# Mutating a Minibinder Against a Flavin Reductase

The target was a flavin reductase from Streptosporangiales: MNGTAGDEPVPGPASVSPGGTGGGPPDGFVESMAQLAAGVGVVCVRDGRDDLGVTVTALTSISLDPPLFMVSLATASYVSEVLDRVDRWAVSLLGGSQATIASRFASKGRPGARLLLAGTPHHRGAASEALIVEGGVAALECETVQRVTAGDHTLFIARVLAVPYVEDTRPPLLRLRSRYRALS

The starting design was a 69-residue minibinder: DDDDDADDPSTPAGRRRTIINLLIALLWFIKNPDNVRGEEDPDNDDYEEVGQAVIEELIQQIIKLLKQL

Co-folded model of the target and the binder:
């Protein structure tokens, strides 16, 4: 249970539910977020002998100077626990043909990243020591500079250390209306 | 055994280890069809189709590596 804090803004009258004032979001919140088209990334982090990863769409550029990037992860997730103590990680922004990679890294109880990427071209980032998925549209190697707990998620704001590749002719993978879609 | 070059399918040892790892991953997805998700979004209504696509891709990757033997 997250956010028993009384500081959570109280929304105005519920848009669709007269009795929907419990701990959950107002009616329509999830549906509204589904309309926000998002790029799809896989965050990978090395934890000792383990390589872990998770698919995220809650990601964005934050600043150019310094160069900052952010991902938001469920605080209770294992990757978030690792990112609380491991500062360097990578994100691979997926291409339109990589929906199955996104699904693998979103799967509940999934095995480690090396198994998930066994047949997929990938390499270890020199700056982050994290796995980087090849065949996407870009990748970033990051070092966390700030962690912010926000409700049931933690925001990891990071300096971009390196950009292993950018491929500007490949369509990106998008998440829209709860489905993966290739642009164009 | 956690060295990245052990996963390189261009070597004979790497090909064998890659095939084994693909079989392990394939078994996991076969045994856990309801766990495949489209992202952290709780409203994912395409579980069956997405899970099948992952299984098919893993099988094709295994076939490709076996043909290289």
């Amino acid at each position: 249970m997250n956010g028993t804090a009384g500081d959570e803004p109280v929304p105005g009258p519920a848009s669709v539910s007269p009795g929907g004032t419990g701990g959950g979001p107002p009616d329509g919140f999830v549906e509204s977020m589904a309309q926000l088209a998002a790029g799809v990334g896989v965050v990978c982090v090395r934890d000792g002998r383990d390589d872990l990863g998770v698919t995220v769409t809650a990601l964005t550029s934050i600043s150019l100077d310094p160069p900052l990037f952010m991902v938001s992860l469920a605080t209770a997730s294992y990757v978030s626990e690792v990112l609380d103590r491991v500062d360097r990680w990578a994100v691979s922004l997926l291409g339109g043909s990589q929906a199955t990679i996104a699904s693998r890294f979103a799967s509940k109880g999934r095995p480690g990243a090396r198994l998930l990427l066994a047949g997929t071209p990938h390499h270890r980032g020199a700056a982050s020591e994290a796995l980087i998925v090849e065949g996407g549209v870009a990748a970033l190697e990051c070092e966390t500079v700030q962690r912010v707990t926000a409700g049931d998620h933690t925001l990891f704001i990071a300096r971009v250390l390196a950009v292993p590749y950018v491929e500007d002719t490949r369509p990106p993978l998008l998440r829209l209306r709860s489905r993966y879609r290739a642009l164009s | 055994d956690d060295d990245d070059d052990a996963d390189d399918p261009s070597t004979p040892a790497g090909r064998r280890r890659t095939i084994i790892n693909l079989l392990i991953a394939l078994l996991w997805f076969i045994k856990n069809p309801d766990n495949v998700r489209g992202e952290e979004d709780p409203d994912n209504d395409d579980y069956e189709e997405v899970g099948q696509a992952v299984i098919e891709e893993l099988i094709q990757q295994i076939i490709k590596l076996l043909k290289q033997l």

The site combined nonpolar surface with several basic side chains. The binder's first helix lay against target Leu115, Leu116, Ala118 and Gly119 and reached the loop from Ser107 to Pro111, where the second helix hydrogen-bonded to Lys108. An acidic binder loop passed target Ser178 and Arg179, and the third helix faced target Thr100, Ser103 and Arg104.

All structures and binding effects described here were predicted by computer, not measured in a laboratory. Each candidate was made from, and compared with, the best design so far, called the working design.

1. Mutation of binder Asp46 to Asn was predicted to be affinity-neutral. This loop aspartate had formed a salt bridge with target Arg179. The uncharged asparagine still rested against the arginine and hydrogen-bonded to it, while binder Asp43 gained a hydrogen bond to target Ser178. These polar contacts may have offset the lost ion pair. The starting sequence remained the working design.

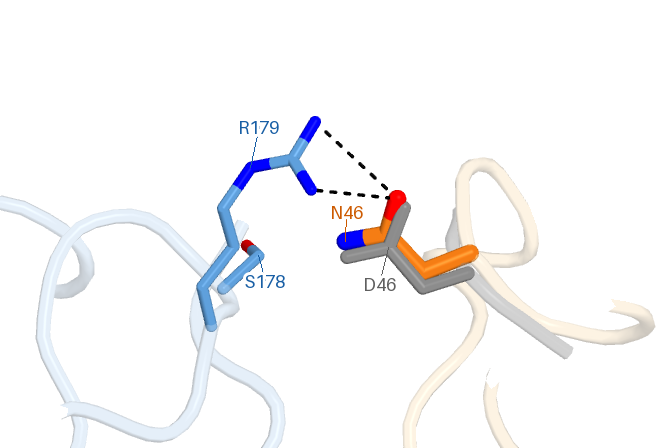
Binder Asp46 to Asn beside target Ser178 and Arg179, with the old side chain in gray, the new one in orange and target residues in blue. Only one of the repeated predictions is pictured each time, with dashes for its possible hydrogen bonds; the text counts only contacts that most of the models share.

2. Binder Trp28 to Val appeared detrimental to predicted binding. From the first helix, the broad indole ring had covered the target loop from Ser107 to Pro111, whereas valine reached only Arg110 and Pro111. The binder shifted, its Phe29 left target Arg104 and Leu116, and its Asn35 lost the main-chain hydrogen bond with target Lys108. A new salt bridge from binder Asp34 to that lysine was apparently insufficient compensation, and tryptophan was retained.

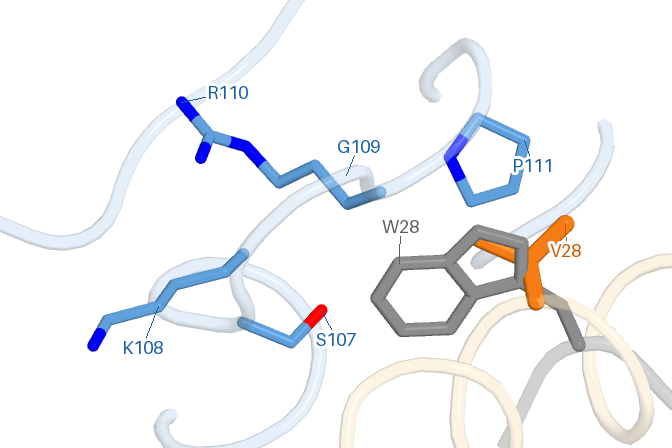
Binder Trp28 to Val beside the target loop from Ser107 to Pro111.

3. For the binder Asn21 to Leu candidate, the computed affinity held steady. Leucine preserved this first-helix position's contact with target Leu115 and added Ala118, and in the shifted pose binder Ala25 also met Leu115. A nonpolar side chain suits such neighbors, but the extra packing brought no evident advantage, and the mutation was not kept.

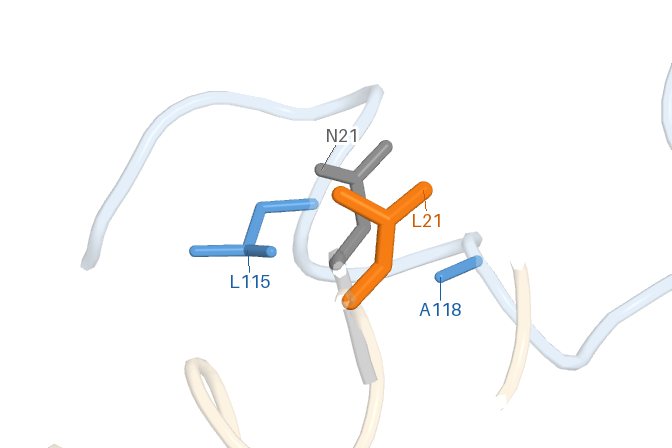
Binder Asn21 to Leu with target Leu115 and Ala118.

4. With Gly38 changed to Ser, the binder was expected to attach about as firmly as before. The loop glycine had only grazed target Ala106, and serine brushed both Ala106 and Thr55. As the binder moved, its Asp41 hydrogen-bonded to target Thr57 and its Pro42 met target Ala58, but its Asp46 lost the salt bridge to target Arg179. Gains and losses may have canceled, and glycine stayed.

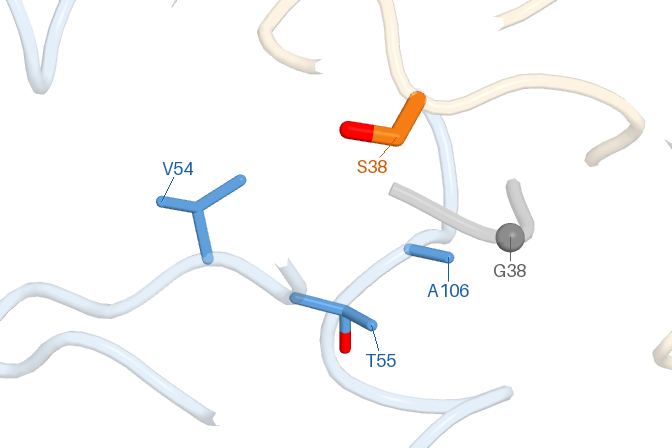
Binder Gly38 to Ser near target Val54, Thr55 and Ala106, with the old binder superimposed on the new pose.

5. The prediction classed binder Asp43 to Thr as affinity-neutral. This loop residue hydrogen-bonded to target Ser178 through its backbone, an interaction that survived the change of side chain. Threonine added contact with target Val30, while the salt bridge between binder Asp46 and target Arg179 disappeared. The working design was unchanged.

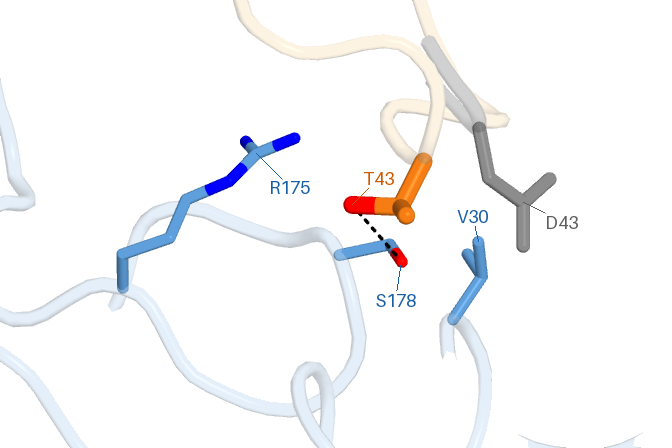
Binder Asp43 to Thr with target Val30, Arg175 and Ser178.

6. Binder Phe29 to Asp appeared severely detrimental to binding in the model. The phenyl ring, on the first helix, had rested against target Arg104 and Leu116. The mutant could not be placed reliably on the target, so its contacts were unknown. A short, charged side chain probably sacrificed nonpolar packing and would be costly to bury beside leucine, even with an arginine nearby. Phenylalanine was retained.

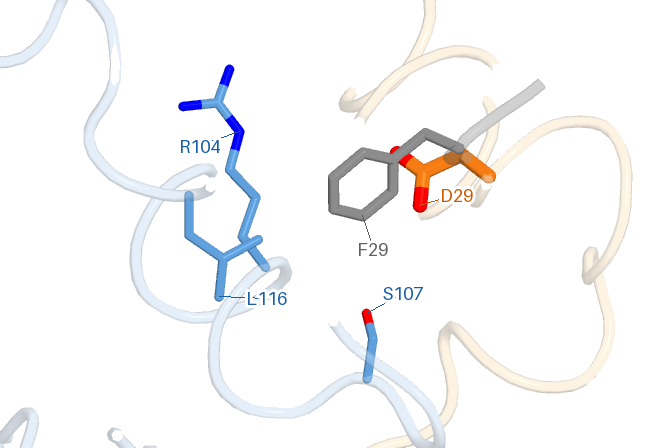
Binder Phe29 to Asp with target Arg104, Ser107 and Leu116.

7. For the binder Val54 to Ile candidate, the predicted affinity improved. Valine, in the third helix, had touched target Thr100 and Arg104. Isoleucine kept both contacts and also reached Ser103. Its additional carbon probably filled space against the target helix while preserving the branched, nonpolar character of the position. Ile54 entered the working design.

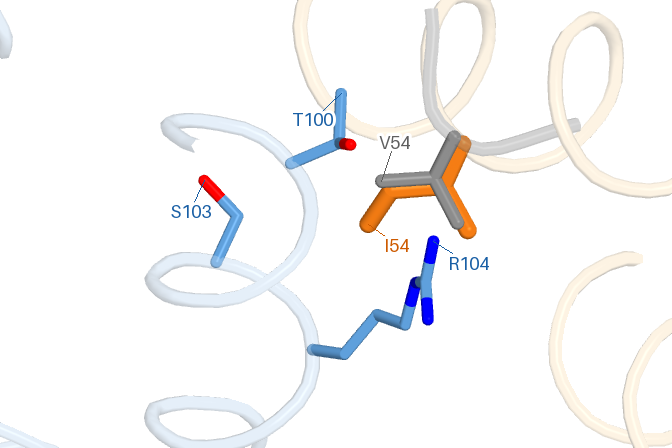
Binder Val54 to Ile with target Thr100, Ser103 and Arg104.

8. Carrying Leu22 to Ile, the binder was predicted to hold the target with similar firmness. Both isomers lay against target Ala118 and Gly119 from the first helix, suggesting that either shape fitted. The pose shifted and binder Asp41 lost a salt bridge to target Arg175, without an evident net cost. Leucine stayed.

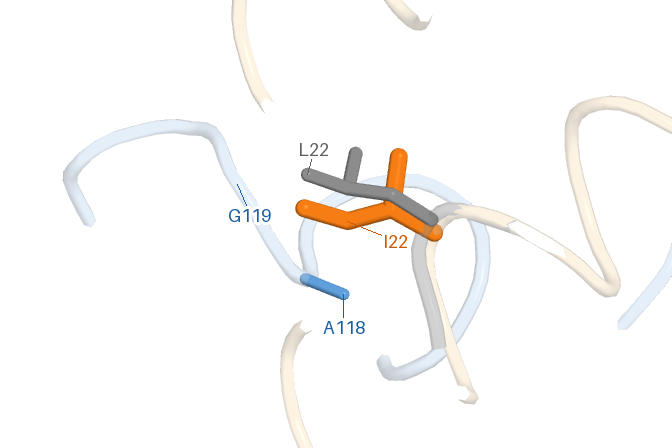
Binder Leu22 to Ile with target Ala118 and Gly119.

9. Binder Glu39 to Asp was computed to be affinity-neutral. The mutation shortened a loop side chain but preserved its negative charge, and both residues leaned on target Lys108. The flexible lysine could presumably accommodate either length. The working design kept glutamate.

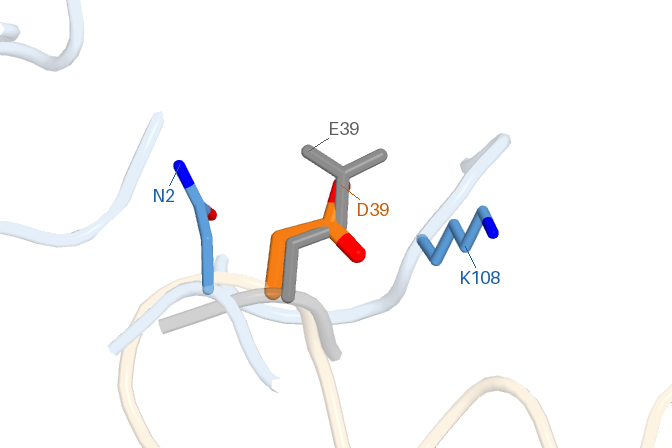
Binder Glu39 to Asp with target Asn2 and Lys108.

10. Binder Val50 to Glu appeared beneficial to predicted binding. From the third helix, valine had scarcely reached target Ser103. Glutamate hydrogen-bonded to that serine, packed against it and target Tyr180, and formed a salt bridge with target Arg175. Elsewhere, binder Asp46 gained packing against target Arg179, binder Trp28 lost contact with target Lys108, and binder Asp43 approached the like-charged target Glu31. The new interactions apparently outweighed these drawbacks, and Glu50 joined Ile54 in the working design.

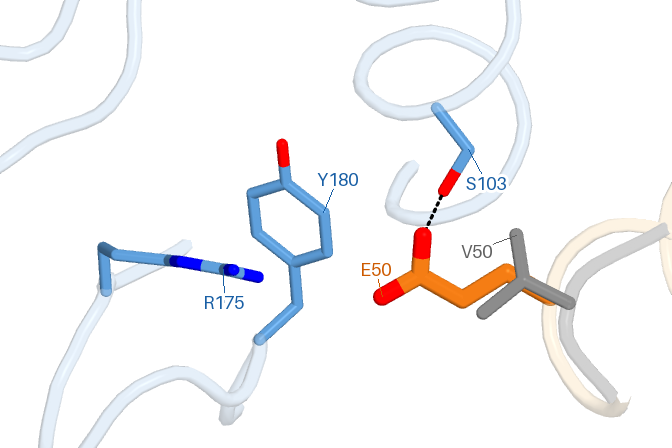
Binder Val50 to Glu with target Ser103, Arg175 and Tyr180.

11. For the binder Glu50 to Asp candidate, the modeled affinity declined. Aspartate, shorter by one methylene group, only skimmed target Ser103 and no longer engaged Arg175 or Tyr180. The binder also shifted, separating its Glu39 from target Lys108 and breaking the salt bridge from its Asp41 to Arg175. The position thus seemed to need reach as well as charge, and glutamate was retained.

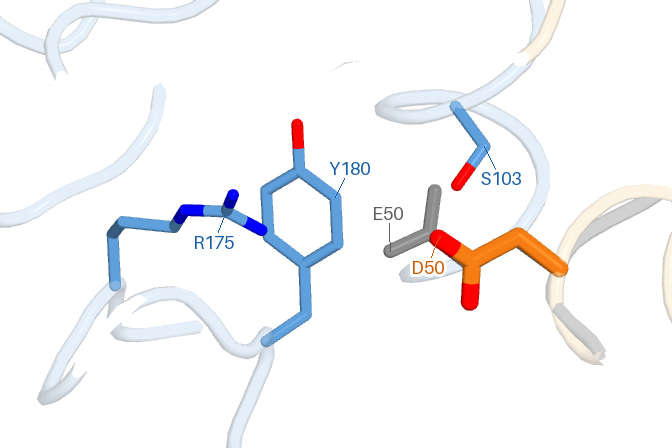
Binder Glu50 to Asp with target Ser103, Arg175 and Tyr180.

12. Carrying Asp46 to Asn, now alongside Glu50 and Ile54, the binder was expected to attach more firmly. Asparagine stayed against target Arg179, while neighboring binder Asp45 took over the salt bridge. Binder Asp43 also no longer lay close to target Glu31. Removing a charge may have let this acidic loop settle more favorably without leaving the arginine unpaired. The same mutation had been neutral in candidate 1, so its value apparently depended on the surrounding sequence. Asn46 was carried forward.

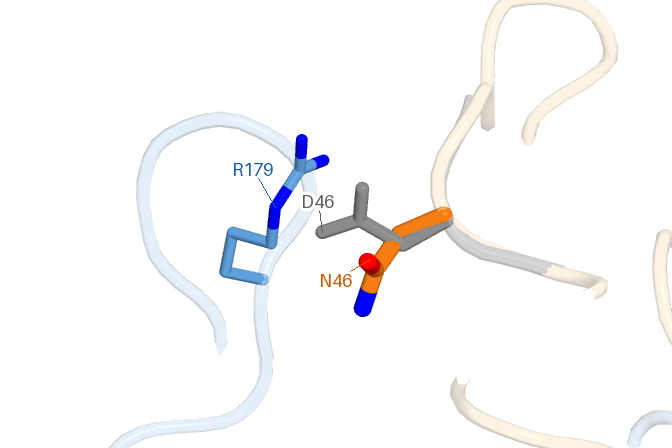
Binder Asp46 to Asn with target Arg179.

13. Binder Leu22 to Trp was predicted to be strongly affinity-reducing. Tryptophan still touched target Ala118 and Gly119, but binder Gln61 lost both its packing against Gly119 and its hydrogen bond to that residue's backbone. The bulky ring may have crowded a spot that accepted leucine or isoleucine, although the contacts alone did not explain so large a decline. The mutation was discarded.

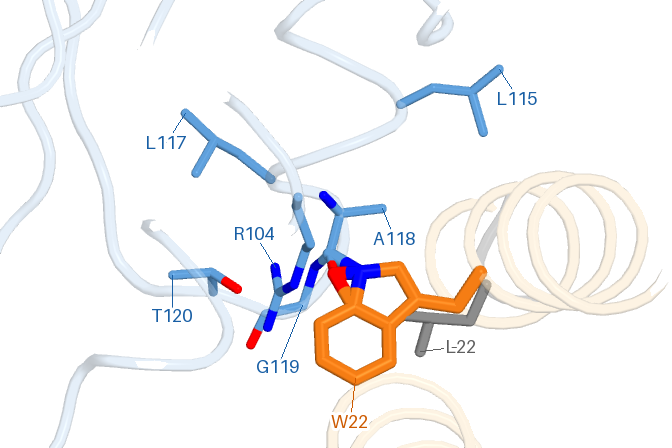
Binder Leu22 to Trp with target Arg104, Leu115 and Leu117 through Thr120.

14. Binder Asp3 to Pro appeared inconsequential for computed binding. Near the amino terminus, aspartate had made only glancing contact with target Arg46 and Arg114, and proline made no persistent contact, so there was probably little to lose. Binder Asp43 again approached target Glu31, suggesting that this proximity alone was not decisive. The working design was unchanged.

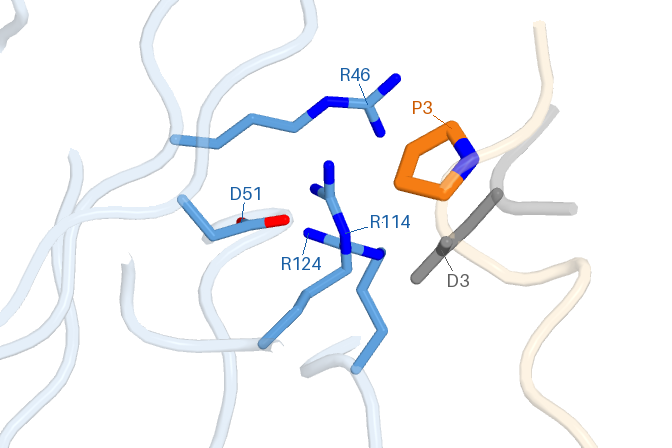
Binder Asp3 to Pro with target Arg46, Asp51, Arg114 and Arg124.

15. When binder Leu22 to Ile was tried in the updated working design, the predicted affinity held steady. Contact with target Ala118 and Gly119 persisted, although binder Gln61 lost its hydrogen bond to Gly119 and binder Asp43 drew near target Glu31. Loss of that hydrogen bond was therefore unlikely to be the sole cause of the decline with tryptophan. Leucine was retained.

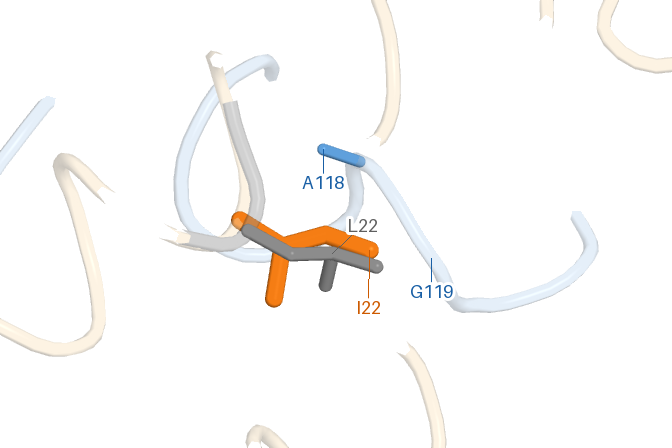
Binder Leu22 to Ile beside target Ala118 and Gly119.

The best design overall was candidate 12, which combined Val54 to Ile, Val50 to Glu and Asp46 to Asn. Its predicted binding was far better than that of the starting design, and its interface was modeled with confidence.

Its sequence was: DDDDDADDPSTPAGRRRTIINLLIALLWFIKNPDNVRGEEDPDNDNYEEEGQAIIEELIQQIIKLLKQL

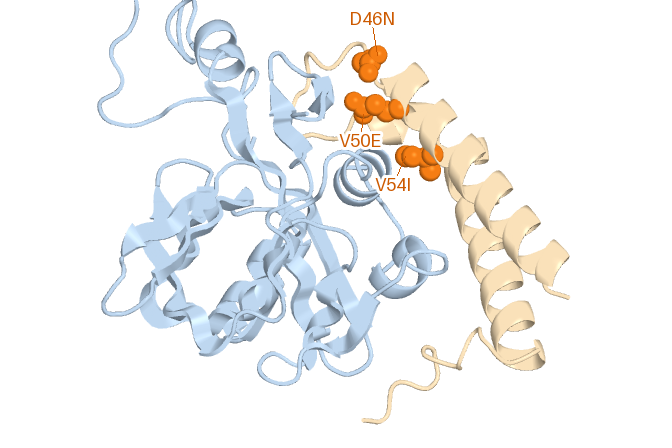
The final complex, with the target in pale blue, the binder in pale orange and the side chains that differ from the start as orange spheres.

Against this target, the predictions favored large aromatic side chains on the binder's first helix, with Trp28 on the target loop around Arg110 and Pro111, and Phe29 against target Arg104 and Leu116. Binder position 22 suited a medium aliphatic residue, leucine or isoleucine, beside target Ala118 and Gly119. On the third helix, they favored isoleucine at 54 against target Thr100, Ser103 and Arg104, and a glutamate at 50 long enough to engage target Ser103, Arg175 and Tyr180. With those in place, neutral Asn46 was preferred beside target Arg179, with binder Asp45 supplying the charge. Binder Asn35, Glu57 and Gln61 made polar contacts with target Lys108, Thr100 and Gly119, respectively, but were never varied.

The substitutions tried at binder positions 3, 21, 38, 39 and 43 made little predicted difference. The changes the predictions disfavored were shrinking Trp28, shortening Glu50 and, most strongly, replacing Phe29 with a small acid or placing a bulky ring at position 22.